Engineer: The target is an ESAT-6-like protein from Actinomycetes: MAGETSAQTSAMAEASRHVDNAGQALATIRGNIQQSIAATSSGYTSAAATLFRNTMTEWDGDFQKIIGGLERIREALTHTAKQYEATMEQERQSANQIASLLNGGGGI

The starting minibinder is: MSADELSEAALDLMFAAMKIGLPMQAVAKLQSNPDSDSDPDDVVDEIFDYYEDDFDEELDSISNEEKKKRQKKKKKEVRKDAKKDVRKFAKELQ

Modelled complex:
């Protein structure tokens, strides 16, 4: 009887939809930031634009870590529920830590 | 593994990204339209509203009311904090 496996597969399919929604939002946010930077650079070539671009480079690394965490959660969904739980907790803590650093330690 | 816990993890990642992206997009928009009479708060709200349906979709999938309330609070804080940061930037620009 595959009843237990069926229930687990259904829960993992639902989890996959939530992770995909988050991934889509993250990719859209990153793309919109990149477009905003490009629009600023083409309209204004100044010391302020250079400072903004340098600040963006610093934060892009943190953004990549957040996206990487989501990718690890997505990969865990293709394995087992136990592996997924462990990976999810690690990546959630990593995301919160990154957010805290950006707020000068006052993150959520 | 509950579906509510997965939705919370997805939201935590989305909000972490928005804590970076919301003020950055707002600042970039203000810089590209320096002659505009745009209120910094309205710029932040316009950008946040573009993403809010995605956040609300994940929020609405949470069945546990305490978890949902916690995530709604985080959502409000992201917008509020972004407005504070962007107002500070707008003052320095003027």
């Amino acid at each position: 009887m595959a009843g237990e496996t069926s229930a687990q597969t259904s829960a993992m399919a639902e989890a996959s939809r939530h992770v995909d929604n988050a991934g889509q939002a993250l990719a859209t946010i990153r793309g919109n930031i990149q477009q905003s930077i490009a629009a600023t650079s083409s309209g204004y070539t100044s010391a302020a634009a250079t400072l903004f671009r340098n600040t963006m480079t610093e934060w892009d690394g943190d953004f990549q870590k957040i996206i990487g965490g989501l990718e690890r959660i997505r990969e865990a969904l293709t394995h087992t529920a136990k592996q997924y739980e462990a990976t999810m907790e690690q990546e959630r803590q990593s995301a919160n830590q990154i957010a805290s650093l950006l707020n000068g330690g006052g993150g959520i | 593994m509950s579906a509510d816990e997965l939705s919370e993890a997805a939201l935590d990642l989305m909000f972490a990204a928005m804590k970076i992206g919301l003020p950055m997009q707002a600042v970039a928009k203000l810089q590209s339209n320096p002659d505009s009479d745009s209120d910094p708060d309205d710029v932040v709200d316009e950008i946040f509203d573009y993403y809010e349906d995605d956040f609300d979709e994940e929020l609405d999938s949470i069945s546990n009311e305490e978890k949902k309330k916690r995530q709604k609070k985080k959502k409000k804080e992201v917008r509020k904090d972004a407005k504070k940061d962007v107002r500070k930037f707008a003052k320095e620009l003027q």

Analyst: All structures and binding effects here are predictions, not measurements, and may be mistaken.

Engineer: The first step is I20V/Q25G, in the binder's first helix. The starting design has no reliable pose to read contacts from. What happens?

Analyst: The pair is predicted to impair binding and is dropped. There is still no dependable pose, so contacts cannot explain why.

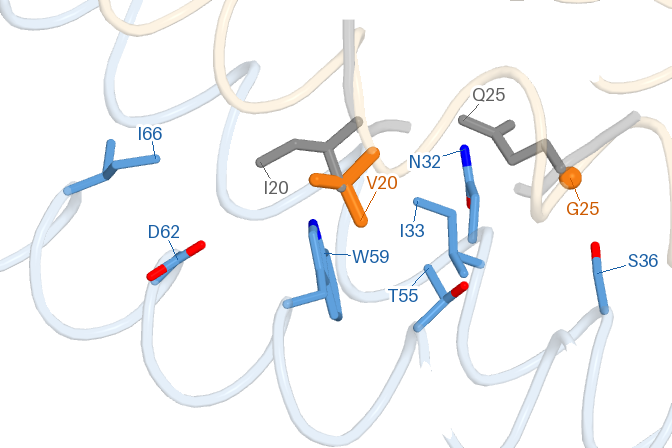
I20V/Q25G near target Ile33 and Trp59, with old side chains gray, new ones orange and target residues blue. Only one of the repeated predictions is pictured each time, with dashes for its possible hydrogen bonds; the description keeps to bonds found in a majority of the models.

Engineer: What about P23M, in the same helix?

Analyst: It gives a far better predicted binder, which becomes the parent. A defined pose appears, with Met23 against target Trp59. Proline disrupts helices, so its removal may matter more than that contact.

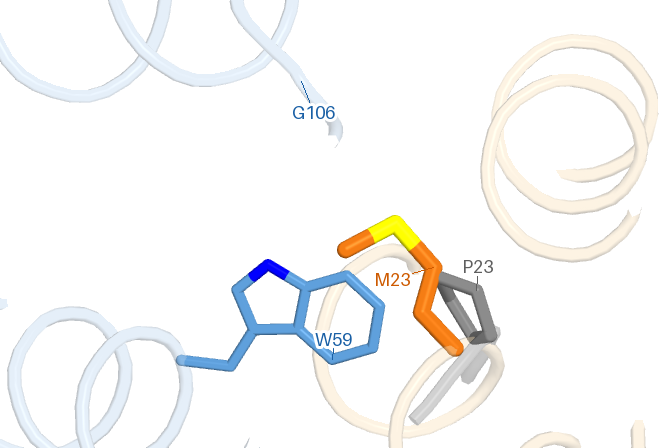
P23M beside target Trp59 and Gly106.

Engineer: And L6I/L13F? In the first helix, Leu6 touches target Ile73, Ala76 and Leu77, and Leu13 touches target Ile66, Gly69 and Leu70.

Analyst: Predicted binding is greatly impaired, so the parent stays. Ile6 meets target Leu77 and Tyr84, Phe13 adds target Ile73, Glu91 and Ala95, and binder Ile62 loses target Val19. Shape may matter more than added bulk, though either mutation could be responsible.

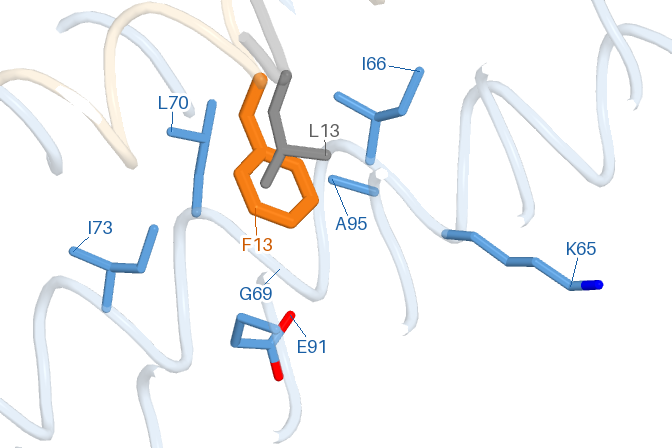
L13F among target Ile66, Gly69, Leu70 and Ile73.

Engineer: How does S32H/E92F fare? Ser32 grazes target Thr40, and Glu92, in the binder's third helix, grazes target Leu51.

Analyst: Predicted binding is about the same, and neither is kept. His32 brushes target Ala39 and Thr40, while Phe92 rests on target Leu51, perhaps too peripherally to count.

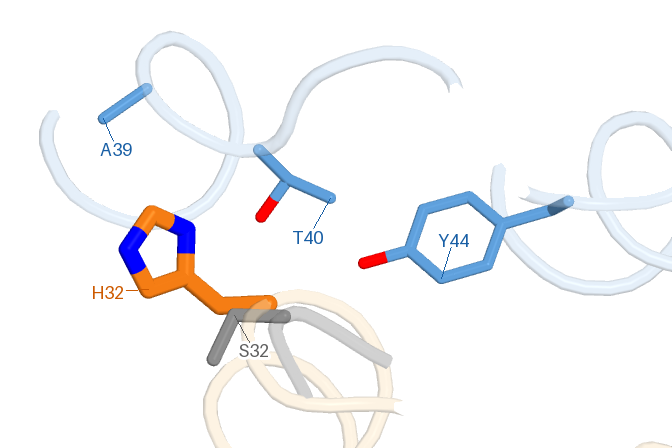
S32H near target Ala39, Thr40 and Tyr44.

Engineer: What does A17F do? Ala17, midway along the first helix, sits against target Leu26, Phe63 and Ile66.

Analyst: It makes a far poorer predicted binder and is discarded. No reliable pose remains, probably because a ring cannot fit where alanine's methyl group does.

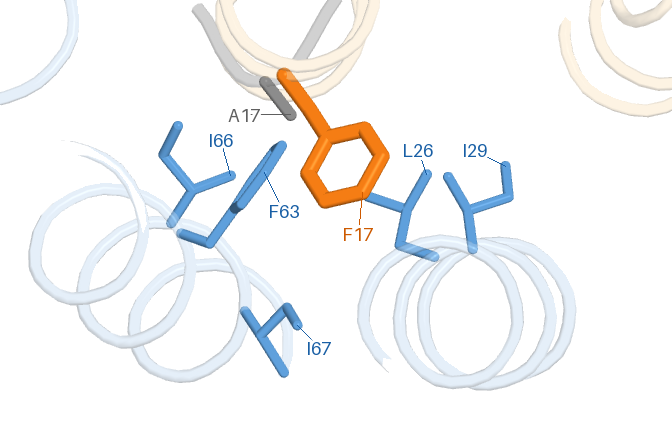
A17F among target Leu26, Phe63 and Ile66.

Engineer: Next is L6D/A10E. Leu6 lies on target Ile73, Ala76 and Leu77, and binder Ala10 shares that isoleucine.

Analyst: These mutations are predicted to impair binding severely, and the parent stands. The pose becomes uncertain, plausibly because burying carboxylates against a nonpolar surface is costly.

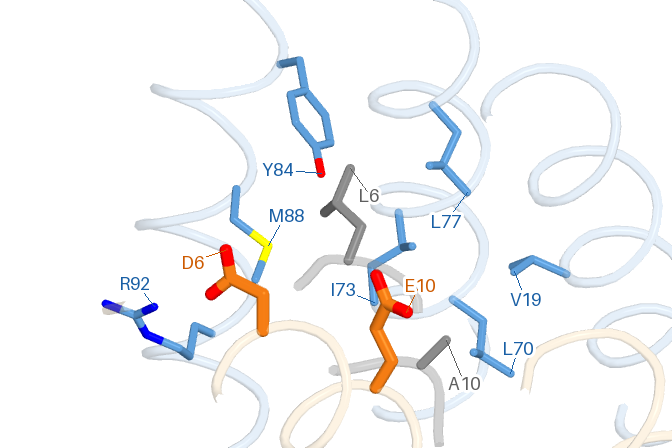
L6D/A10E laid onto the parent's pose, near target Val19, Ile73 and Leu77.

Engineer: And S7T, where the first helix's serine just reaches target Ala15?

Analyst: Predicted binding hardly changes, so the parent stays. Thr7 brushes target Leu77 and binder Ala3 gains target Met12, without evident benefit.

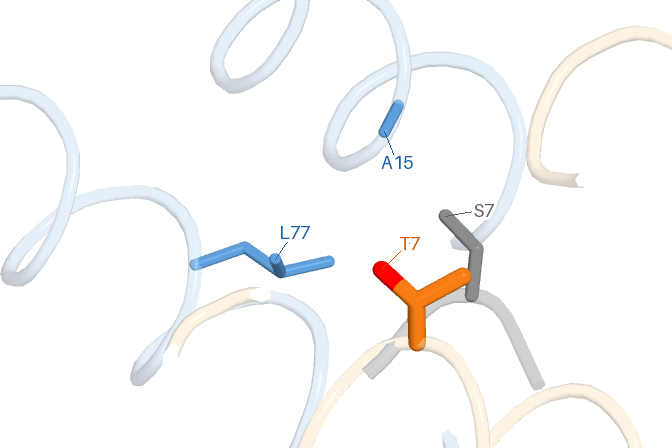
S7T with target Ala15 and Leu77.

Engineer: What about K19I/M23W, in the same helix? Lys19 has no consistent target partner, while Met23 lies against target Trp59.

Analyst: This is a much poorer predicted binder and is set aside. Ile19 finds no steady partner, and Trp23 keeps target Trp59. Among other rearrangements, binder Ala16 loses target Ile66 and binder Ser61 loses target His18. The larger ring may disturb the fit, but the lost charge could also matter.

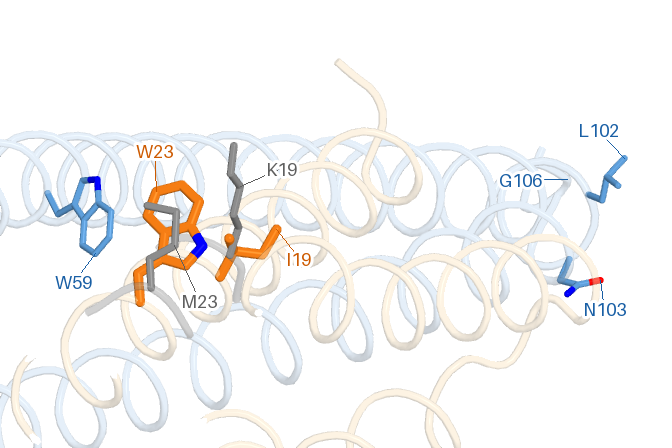
K19I/M23W near target Trp59, Leu102 and Asn103.

Engineer: Consider E5S/L13T/M24Q, also in that helix. Glu5 has no stable contact, Leu13 covers target Ile66, Gly69 and Leu70, and Met24 meets target Ile33, Met56, Trp59 and Asp60.

Analyst: Binding is predicted to be greatly impaired, and none is retained. The variant has no trustworthy pose, likely because two largely nonpolar contact sites receive polar side chains together.

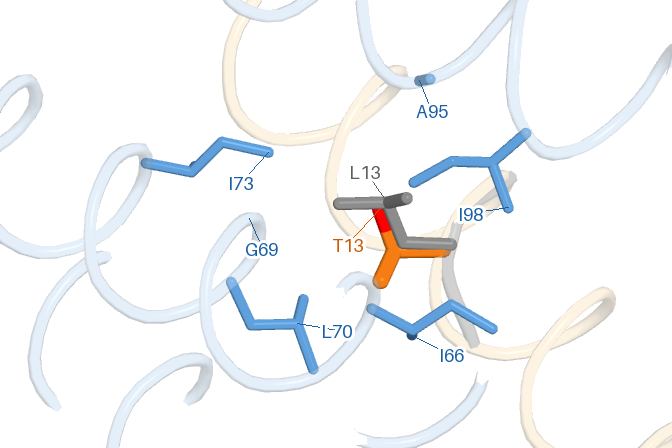
L13T laid onto the parent's pose, by target Ile66, Gly69 and Leu70.

Engineer: What of A17F/K19F? Ala17 faces target Leu26, Phe63 and Ile66, and Lys19 lacks a regular partner.

Analyst: The result is a far poorer predicted binder, also dropped. The pose is undefined, as with A17F alone, so crowding at position 17 may be explanation enough.

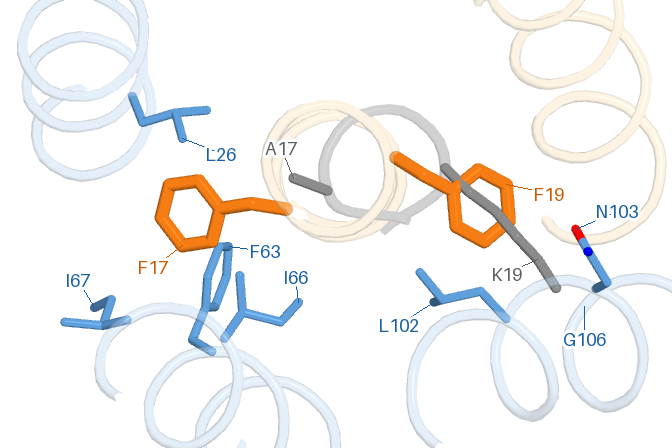
A17F/K19F with target Leu26, Phe63, Ile66 and Leu102.

Engineer: And F89Y? Phe89, in the third helix, contacts target Phe52 and Thr55.

Analyst: It leaves predicted binding essentially level and is not adopted. Tyr89 keeps both partners and adds target Leu51, suggesting the hydroxyl is simply tolerated.

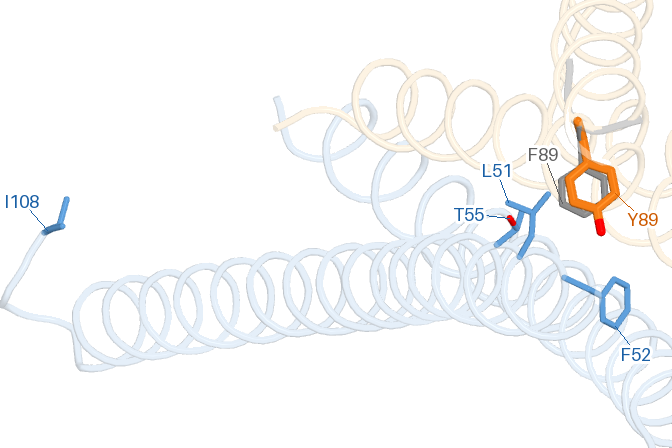
F89Y beside target Leu51, Phe52 and Thr55.

Engineer: How about M1I/A17L/F89L? Met1 has no steady contact, Ala17 meets target Leu26, Phe63 and Ile66, and Phe89 meets target Phe52 and Thr55.

Analyst: The combination is predicted to impair binding sharply, so the parent remains. No clear pose emerges. Leucine may overfill position 17, as phenylalanine seems to, but this step does not isolate it.

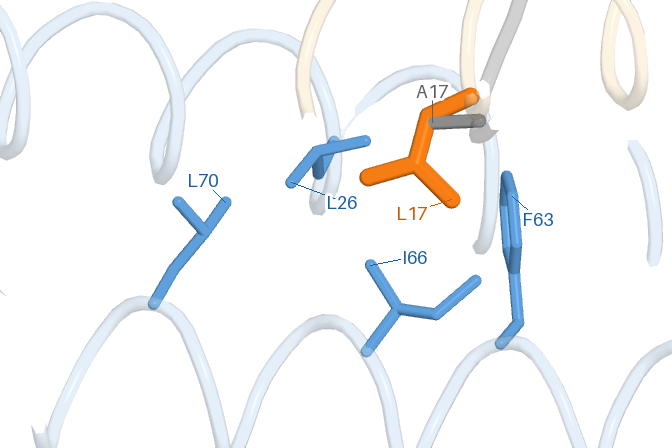
A17L among target Leu26, Phe63, Ile66 and Leu70.

Engineer: Next comes L13A/Y51D/E58D. Leu13 rests on target Ile66, Gly69 and Leu70. In the binder's second helix, Tyr51 touches target Ile29 and Glu58 touches target Ala22.

Analyst: That yields a much poorer predicted binder, which is discarded. The pose shifts: Ala13 only skims target Ile66 and Leu70, Asp51 disengages, and Asp58 hydrogen-bonds to target Asn21. Lost nonpolar packing probably outweighs the new bond.

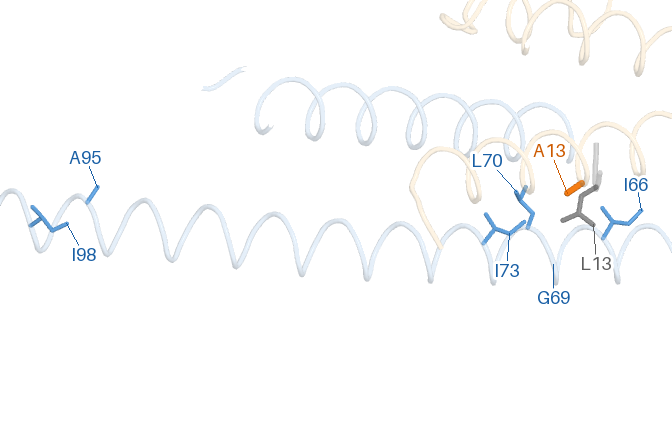
L13A facing target Ile66, Gly69 and Leu70.

Engineer: What about S7T/Q25M/Q31Y, along the first helix? Ser7 grazes target Ala15, Gln25 touches target Ile33, and Gln31 touches target Thr40, Tyr44 and Phe52.

Analyst: Together they are predicted to improve binding, and this becomes the parent. Thr7 and Met25 keep the same partners, while Tyr31 adds target Ala48 and Ala49. S7T alone is neutral, so the gain may come from tyrosine's broader packing or methionine's better match to isoleucine.

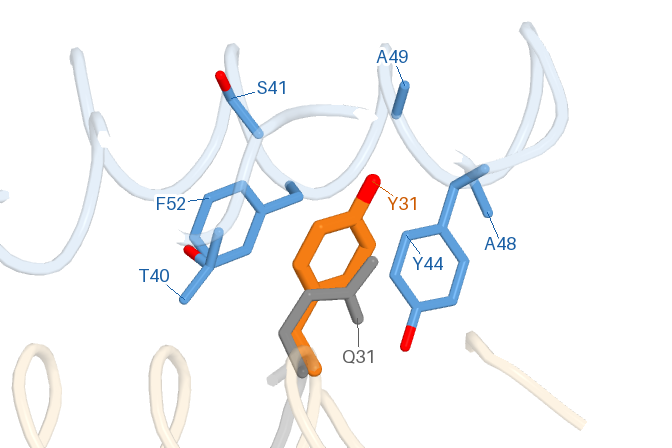
Q31Y among target Thr40, Tyr44, Ala48, Ala49 and Phe52.

Engineer: And M23G/E58N/F89I? Met23 lies on target Trp59, Glu58 skims target Asn21, Ala22 and Ala25, and Phe89 covers target Leu51, Phe52 and Thr55.

Analyst: Predicted binding is roughly unchanged, and the parent stays. Gly23 only brushes target Trp59, which binder Ile89 and Asp85 now contact, and Asn58 rests on target Ala22. Methionine at 23 seems dispensable, though those contacts may compensate.

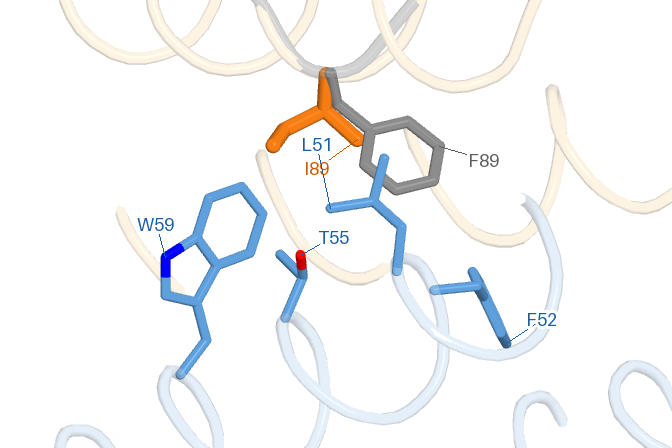
F89I near target Leu51, Phe52, Thr55 and Trp59.

Engineer: What does I62H do? Ile62, in a binder loop, sits against target His18 and Val19.

Analyst: It is predicted to impair binding and is dropped. His62 makes only glancing contact with target Glu14 and His18. A polar ring may suit this spot less than a branched aliphatic side chain.

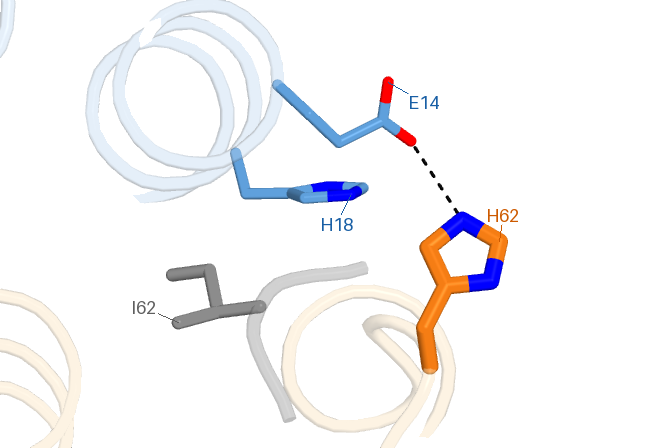
I62H near target Glu14 and His18, with the parent laid onto the new pose.

Engineer: And A3P/I62V? Ala3, at the start of the first helix, touches target Met12, and Ile62 touches target His18 and Val19.

Analyst: This is a better predicted binder and the new parent. Pro3 nestles against target Ala11, Met12 and Tyr84, and binder Met1 gains a backbone hydrogen bond to target Thr80. Val62 merely grazes target Glu14 and His18. Proline suits a helix's first turn and may supply the gain, but neither mutation is tested alone.

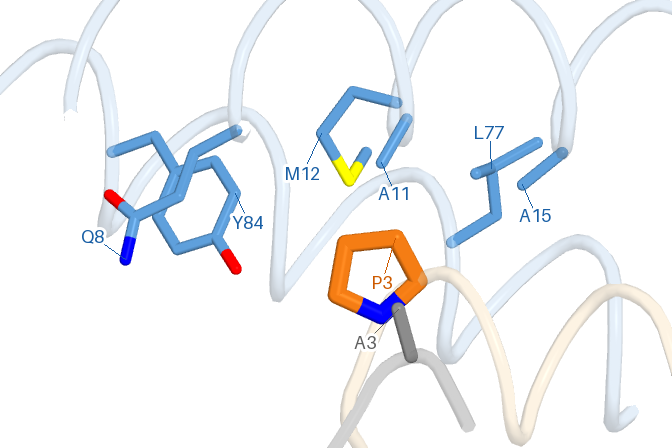
A3P beside target Ala11, Met12 and Tyr84.

Engineer: How does M1Y/L13R/Y31A fare? Met1 contacts target Ile73 and Thr80, Leu13 covers target Ile66, Gly69 and Leu70, and Tyr31 meets target Ser42, Tyr44, Ala49 and Phe52.

Analyst: It is a poorer predicted binder and is not kept. Tyr1 has no lasting contact, and Ala31 retains only target Tyr44 and Phe52. Arg13 keeps leucine's partners and adds target Ile73, perhaps through its aliphatic stem. Either its charge or the lost packing could be responsible.

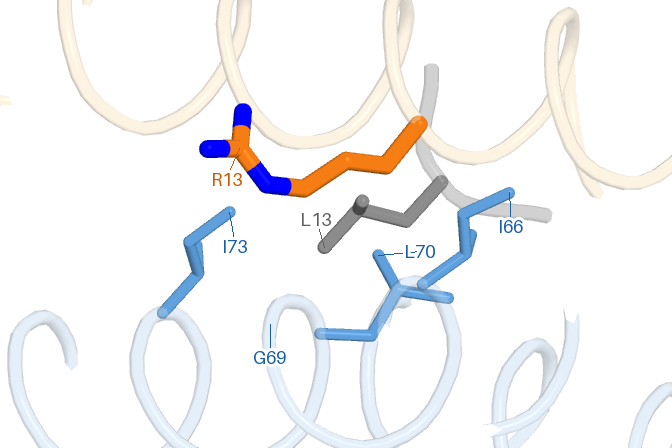
L13R against target Ile66, Gly69, Leu70 and Ile73.

Engineer: Which design is best overall?

Analyst: The one carrying A3P/S7T/P23M/Q25M/Q31Y/I62V, a far better predicted binder than the start, with a confidently modelled interface: MSPDELTEAALDLMFAAMKIGLMMMAVAKLYSNPDSDSDPDDVVDEIFDYYEDDFDEELDSVSNEEKKKRQKKKKKEVRKDAKKDVRKFAKELQ

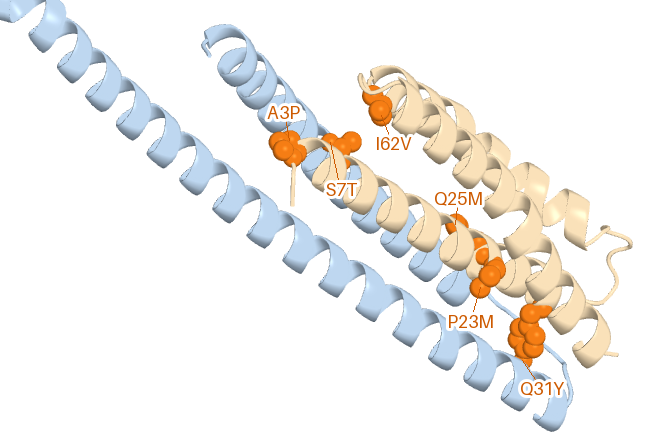
The final complex, with the target pale blue, the binder pale orange and side chains that differ from the start as orange spheres.

Engineer: What does this target want from a binder?

Analyst: The predictions favor an unbroken, largely nonpolar first helix lying along the target's helices. That means leucine at binder position 6 against target Ala76 and Leu77, leucine at 13 against target Ile66, Gly69 and Leu70, and a small alanine at 17 facing target Leu26 and Phe63. Binder Ile20 and Met24 cover the region around target Trp59.

At the helix's ends, the favored design places Pro3 by target Met12 and Tyr84, and aromatic Tyr31 by target Tyr44 and Phe52, though each arrives with other mutations. Binder Tyr51, Glu58 and Ser63 add hydrogen bonds, position 62 appears to prefer an aliphatic residue to histidine, and 89 tolerates some hydrophobic variation.

The predictions argue most directly against proline at 23 and bulk at 17. Combined mutations also caution against acidic residues at 6 and 10, a polar residue at 24, and replacing Leu13.